# Design review: a minibinder against a DRTGG domain-containing protein

The target is a DRTGG domain-containing protein from Bacillota.

Target sequence: MLIKDIKDLLEAEFLSGEEFSDCEVIAAFGCDLMSDVLAFVEDKTLLLTGLTNPQVIRTAEMLDINTIVFVRGKIPPKDVVDMASEMEMILLATKHTMYTACGILYNNGLKGIKIGGI

Starting binder: SMKRVRERFREVSDEVAEEYGLSEYDRRLVFLMLVFLLFERLGEEDEELRREFERARGRFSQEILDRIYEFMRQ

However plausible they look, all structures and binding effects here are computed, and none is measured.

## The Arg28 site and the binder's loop

The first mutant, Arg28Trp, has lower predicted affinity than the start, which remains the working design. Arg28, on the binder's helix 2, hydrogen bonds to the backbone of target Ala39 and Phe40 and forms a salt bridge with target Glu42. With tryptophan, the binder cannot be placed reliably on the target. A rigid, neutral ring is probably a poor substitute for arginine's charge and spread of hydrogen bond donors.

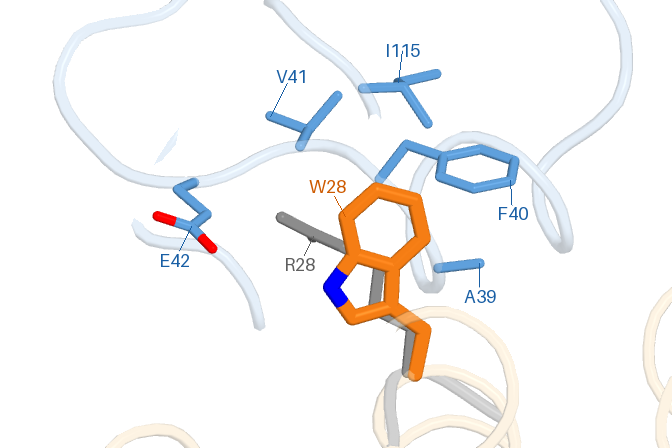
Arg28Trp overlaid on the earlier design's pose near target Ala39, Phe40 and Glu42, with the old side chain gray, the new one orange and the target's residues blue. Here and below, any dashes link polar atoms that lie close in one sampled model; the text follows the consensus of the predictions, so the two can differ.

Glu44His is predicted to strengthen binding greatly, and this mutant becomes the working design. In the loop between the binder's helices 2 and 3, Glu44 makes a salt bridge with target Arg58. Histidine stays against Arg58 and hydrogen bonds to it instead. Binder Asp46 now meets target Gln55, while binder Arg6 and Arg10 gain hydrogen bonds to the backbone of target Met62 and Val41, respectively. Better seating of the whole binder may outweigh the lost charge pair.

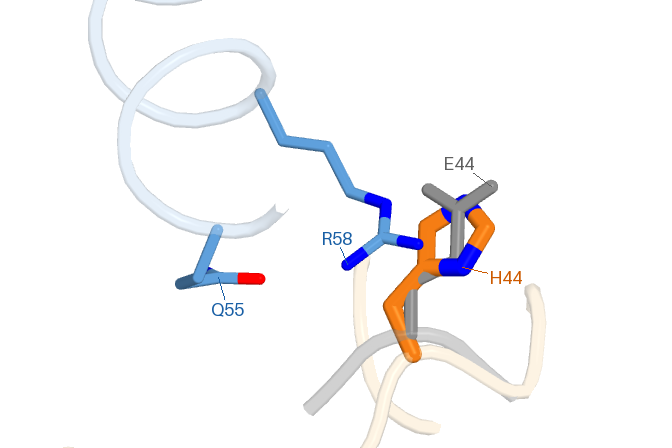
Glu44His beside target Gln55 and Arg58.

Glu45Ala, one position along the loop, is expected to help and is carried forward too. The glutamate has no lasting partner, and alanine only grazes target Gln55. Its neighbors change more: the backbone of binder His44 hydrogen bonds to Gln55, as does binder Asp46, although His44 gives up its hydrogen bond to target Arg58. Removing an unpaired charge may let the loop settle against Gln55.

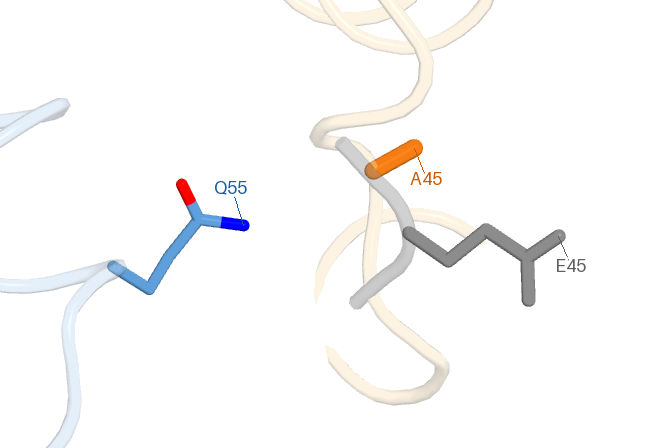
Glu45Ala with target Gln55.

## Helix 1 and the edges of the interface

Met2Val, at the start of helix 1, lowers predicted affinity. Both side chains rest against target Glu61 and Met62, so the local contacts do not explain the difference. Farther off, binder Leu32 loses target Leu38, and binder Glu24 comes near the like charge of target Glu42. The shorter valine may shift how the binder sits.

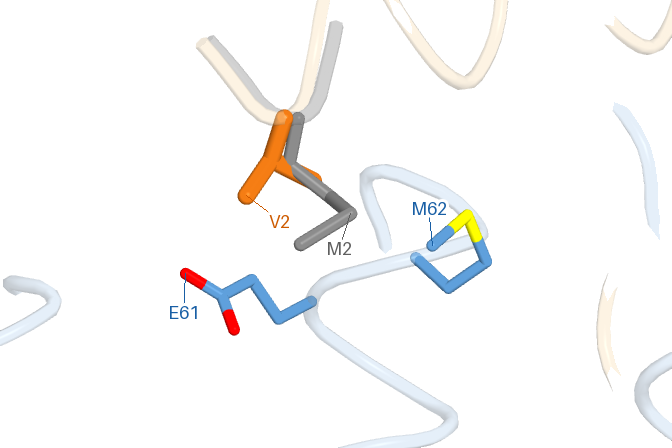
Met2Val next to target Glu61 and Met62.

Arg6Pro is predicted to weaken binding. On helix 1, Arg6 lies along target Met62 and Leu63, hydrogen bonds to the Met62 backbone and pairs with target Asp64. Proline keeps only a contact with Met62, and it tends to disrupt helices. Binder Arg4 and Arg10 take over the pairing with Asp64, but binder Met2 loses its target contacts, which suggests that the helix has moved.

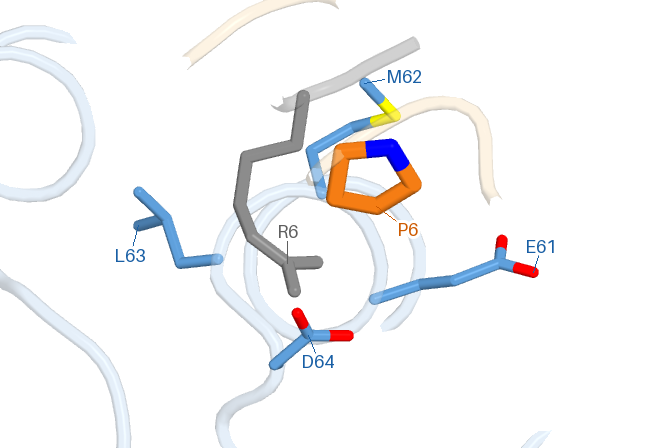
Arg6Pro with target Glu61, Met62, Leu63 and Asp64.

For Arg27Leu/Ala45Met, predicted affinity is much lower. Leucine on helix 2 removes Arg27's salt bridge with target Glu42, and neither it nor the loop methionine finds a steady partner. Binder Arg10 also loses its salt bridge with Glu42, and binder Asp46 its hydrogen bond to target Gln55. Both regions are disturbed, so the loss cannot be assigned to either change.

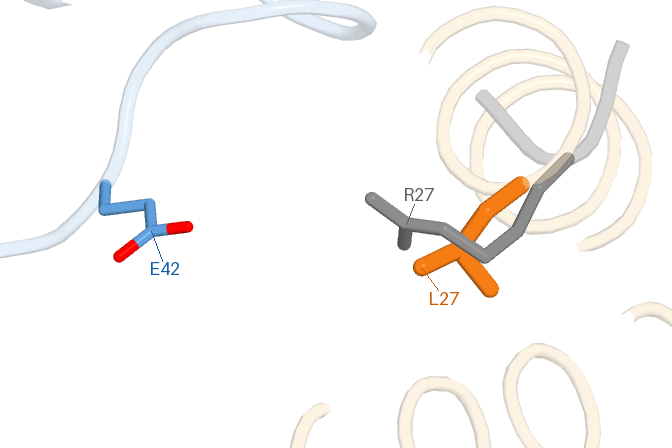
The Arg27Leu change beside target Glu42.

## The nonpolar faces of helices 2 and 3

Leu49Val leaves predicted affinity about the same, and the working design keeps leucine. From helix 3, Leu49 touches target Ser35, Leu38 and Gln55. Valine holds on to Ser35 and Leu38 and trades Gln55 for target Met34. A smaller aliphatic side chain appears adequate here, perhaps because it still covers much the same surface.

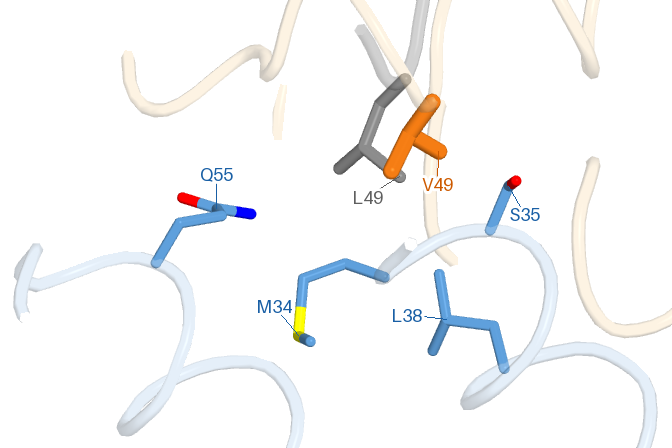
Leu49Val among target Met34, Ser35, Leu38 and Gln55.

Phe39Met is expected to hurt considerably. The ring, late in helix 2, lies against target Gln55, Arg58 and Met62. Methionine retains Arg58 and Met62 and reaches target Leu38, but leaves Gln55. Across the interface, binder Arg27 loses its salt bridge with target Glu42. Nonpolar character alone seems insufficient: a broad, rigid ring may brace the binder in a way that a flexible chain cannot.

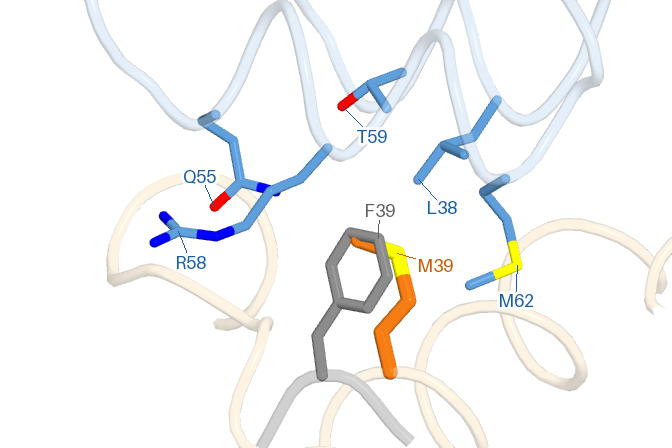
Phe39Met with target Leu38, Gln55, Arg58 and Met62.

Leu49Pro makes the design much less likely to bind, by the model. Proline touches only target Gln55, giving up the contacts with target Ser35 and Leu38 that leucine and valine share. Binder Arg10 and Arg27 also lose their salt bridges to target Glu42. Lacking a backbone amide hydrogen and restricted by its ring, proline may distort helix 3 as well as uncover that surface.

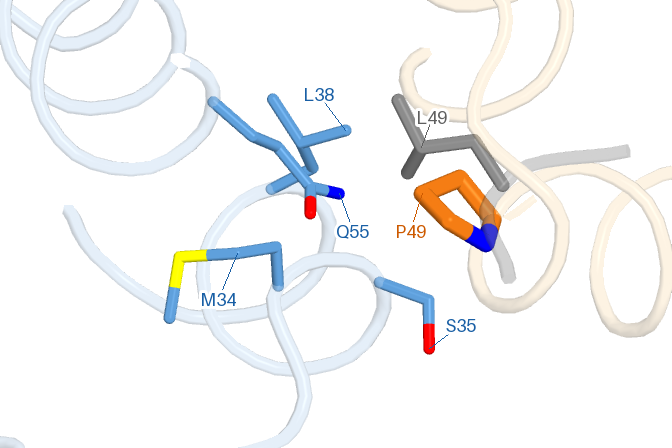
Leu49Pro near target Met34, Ser35, Leu38 and Gln55.

With Phe31Val, predicted affinity falls sharply. Phe31 extends from the middle of helix 2 to target Leu63, whereas valine misses Leu63 and only brushes target Leu38. Binder Arg6 and Arg10 lose their hydrogen bonds to the target backbone as well. The large ring probably fills a nonpolar space and helps hold the surrounding polar contacts in register.

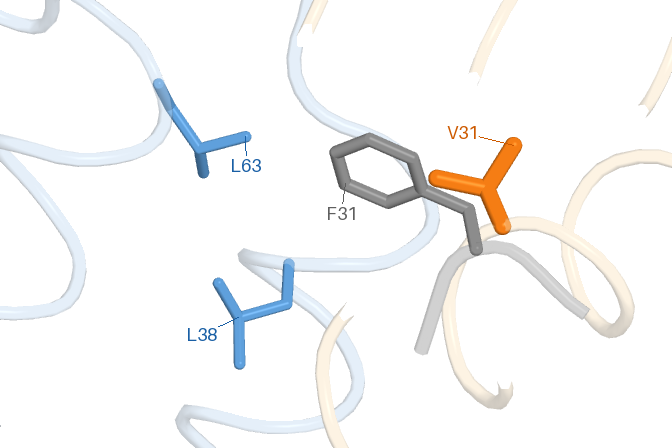
Phe31Val with target Leu38 and Leu63.

## Around target Met62 and Phe40

Arg6Phe is predicted to weaken binding severely. No dependable bound arrangement emerges, so the new contacts are unknown. Phenylalanine could in principle cover target Met62 and Leu63 as arginine's stem does, but its ring offers neither the hydrogen bond to the Met62 backbone nor a charge for target Asp64. Together with the proline mutant, this suggests that arginine's polar tip matters.

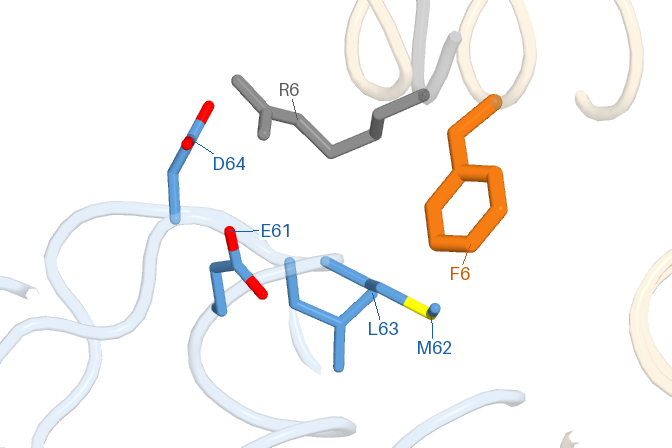
Arg6Phe beside target Glu61, Met62, Leu63 and Asp64.

Arg28Met gives a far lower predicted affinity. Methionine still leans on target Phe40, but the hydrogen bonds to the backbone of target Ala39 and Phe40 disappear, along with the salt bridge to target Glu42. Since a slim, flexible replacement loses ground as the bulky tryptophan does, missing polar chemistry is a likelier common cause than crowding.

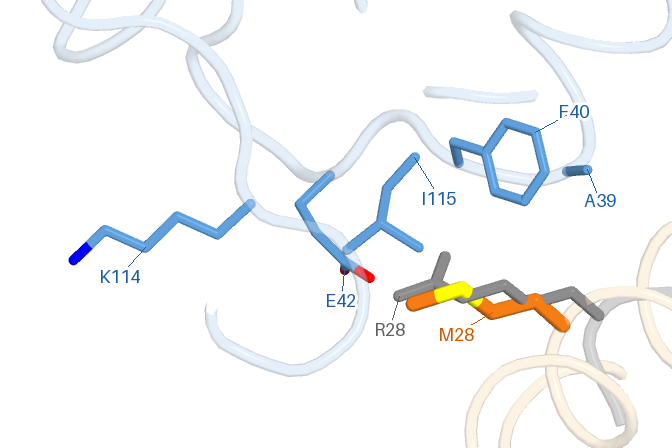
Arg28Met with target Ala39, Phe40 and Glu42.

By the model, the Phe39Arg mutant is far less likely to bind. Arginine hydrogen bonds to target Gln55 and Thr59 and stays against target Arg58, but lacks the ring's contact with target Met62. The new bonds apparently cannot repay the loss of nonpolar surface and the cost of placing a positive charge beside Arg58. As with methionine, the result favors the aromatic ring.

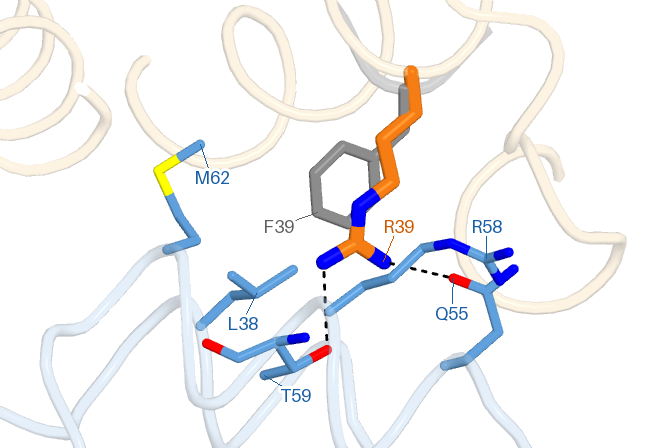
Phe39Arg among target Gln55, Arg58, Thr59 and Met62.

Met2Ser is expected to hurt. Serine remains against target Glu61 and adds a hydrogen bond to it, but no longer reaches target Met62. A hydrogen bond at the edge of an interface competes with water and often yields little. Valine and serine are both shorter than methionine, so nonpolar reach may be what this position needs.

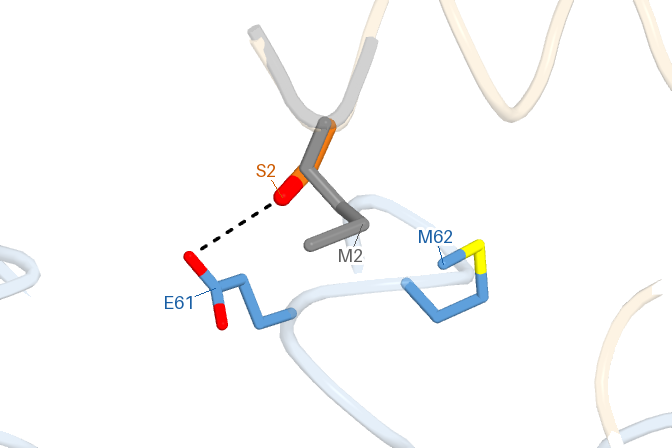
Met2Ser alongside target Glu61 and Met62.

## The helices facing target Ser35 and Met62

The binder changes Leu38Met/Leu49Met together lower predicted affinity by a wide margin. Position 38 on helix 2 only skims target Met62 with either side chain. Met49 keeps target Gln55 but loses target Ser35 and Leu38, and binder Phe39 slips off target Met62. The resemblance to Leu49Pro casts suspicion on position 49, although neither methionine is tested alone.

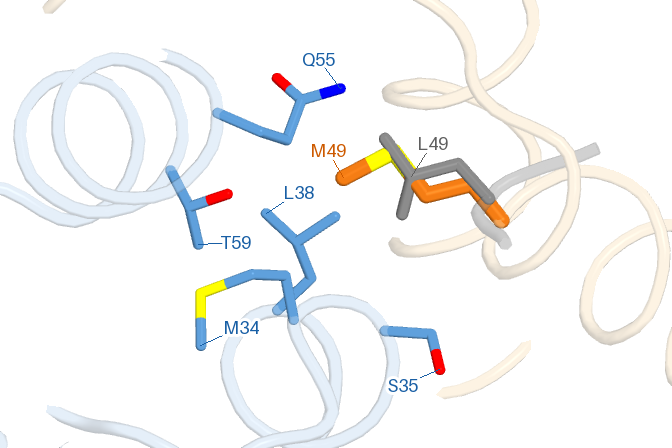
The Leu49Met change with target Ser35, Leu38 and Gln55.

Arg6Tyr/Leu32His is expected to hurt greatly, and the mutant has no trustworthy modelled complex. Tyrosine removes the charge that pairs with target Asp64. Histidine puts a polar ring on helix 2, where Leu32 meets target Ser35 and Leu38. Given the Arg6Phe result, the tyrosine could be enough to explain the loss, so little can be concluded about position 32.

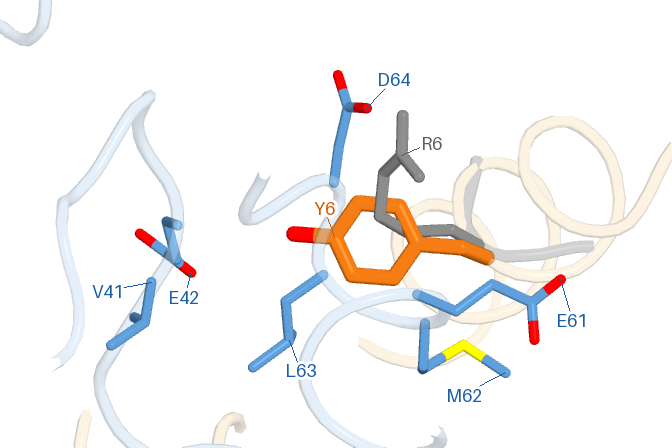
The Arg6Tyr change, overlaid on the earlier design's pose, near target Met62, Leu63 and Asp64.

## The loop, the rim and the Met62 patch

Predicted affinity is lower with His44Ile. Isoleucine preserves both the contact with target Arg58 and the hydrogen bond from the loop backbone to target Gln55. The only contact lost is between binder Leu32 and target Leu38. Histidine is preferred, but the local contacts do not show why.

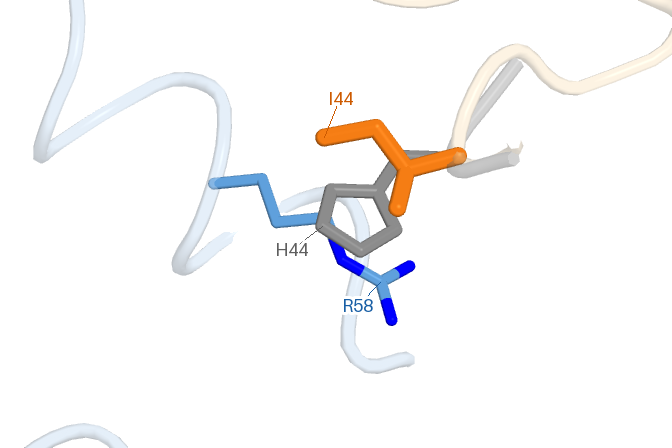
His44Ile next to target Arg58.

Glu24Asp/Glu52Ala is predicted to strengthen binding, and both changes enter the working design. At the start of helix 2, Glu24 lightly touches target Ile115 and Gly116, and aspartate brushes only Gly116. On helix 3, alanine reduces Glu52's contact with target Ser35 to a glancing one. Binder Arg10 also loses its salt bridge with target Glu42, so the contacts offer no clear reason for the gain. Trimming acidic side chains may ease repulsion from an acidic target, but neither change can be credited separately.

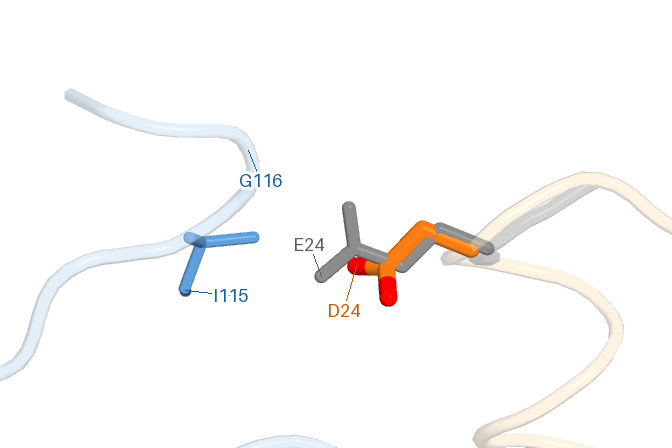
The Glu24Asp change near target Ile115 and Gly116.

Arg6Ile/Val35Leu leaves the binder much less likely to bind, by the model, than the updated working design. Ile6 keeps target Met62 but loses target Leu63 and the salt bridge to target Asp64. On helix 2, Leu35 touches target Leu38 and Met62 just as valine does. The other mutants at position 6 point to the missing arginine, though the extra bulk at position 35 could contribute.

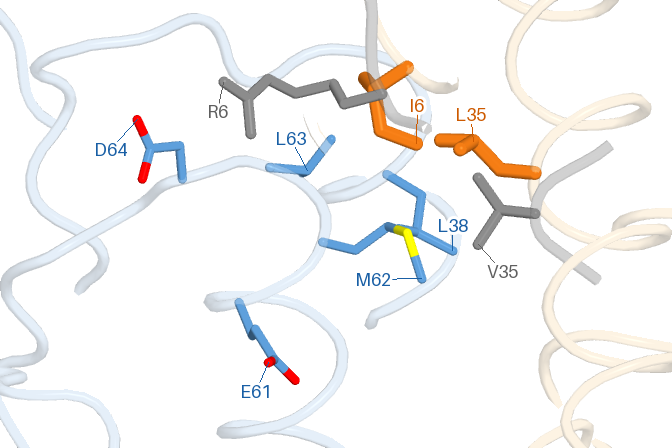
Arg6Ile/Val35Leu with target Leu38, Met62, Leu63 and Asp64.

## The interface as a whole

The best design of the series carries Glu24Asp/Glu44His/Glu45Ala/Glu52Ala. Its predicted affinity is far higher than that of the start, and its interface is modelled with confidence.

Final binder: SMKRVRERFREVSDEVAEEYGLSDYDRRLVFLMLVFLLFERLGHADEELRRAFERARGRFSQEILDRIYEFMRQ

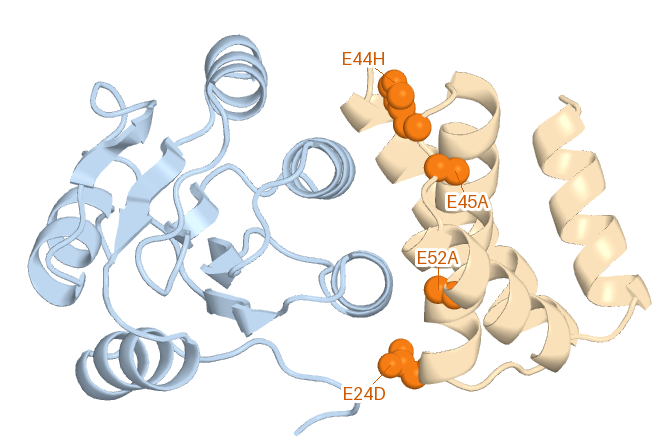
The whole final complex, with the target pale blue, the binder pale orange and the side chains that differ from the start as orange spheres.

The predictions favor a nonpolar center in which binder Phe31 meets target Leu63 and binder Phe39 spans target Gln55, Arg58 and Met62. Every replacement tried for these rings carries a large predicted cost. Binder Leu32 and Val35 cover target Leu38, though neither is varied alone. Binder position 49 accepts leucine or valine against target Ser35, and position 2 does best with the long methionine.

Around that center, the predictions favor arginine at binder position 6, facing target Asp64, and at position 28, facing target Glu42 and the backbone of target Ala39 and Phe40. Binder Arg27 also pairs with Glu42, but the case for it rests on a double mutant. In the binder's loop, His44 and Ala45 are preferred beside target Arg58 and Gln55, and at its rim Asp24 and Ala52 are favored as a pair.

The changes to avoid, by the model, are neutral replacements for binder Arg6 or Arg28, loss of either interface phenylalanine, and proline at helical positions 6 and 49. Trading nonpolar contact with target Met62 for a new hydrogen bond is also predicted to weaken binding, at both binder positions 2 and 39.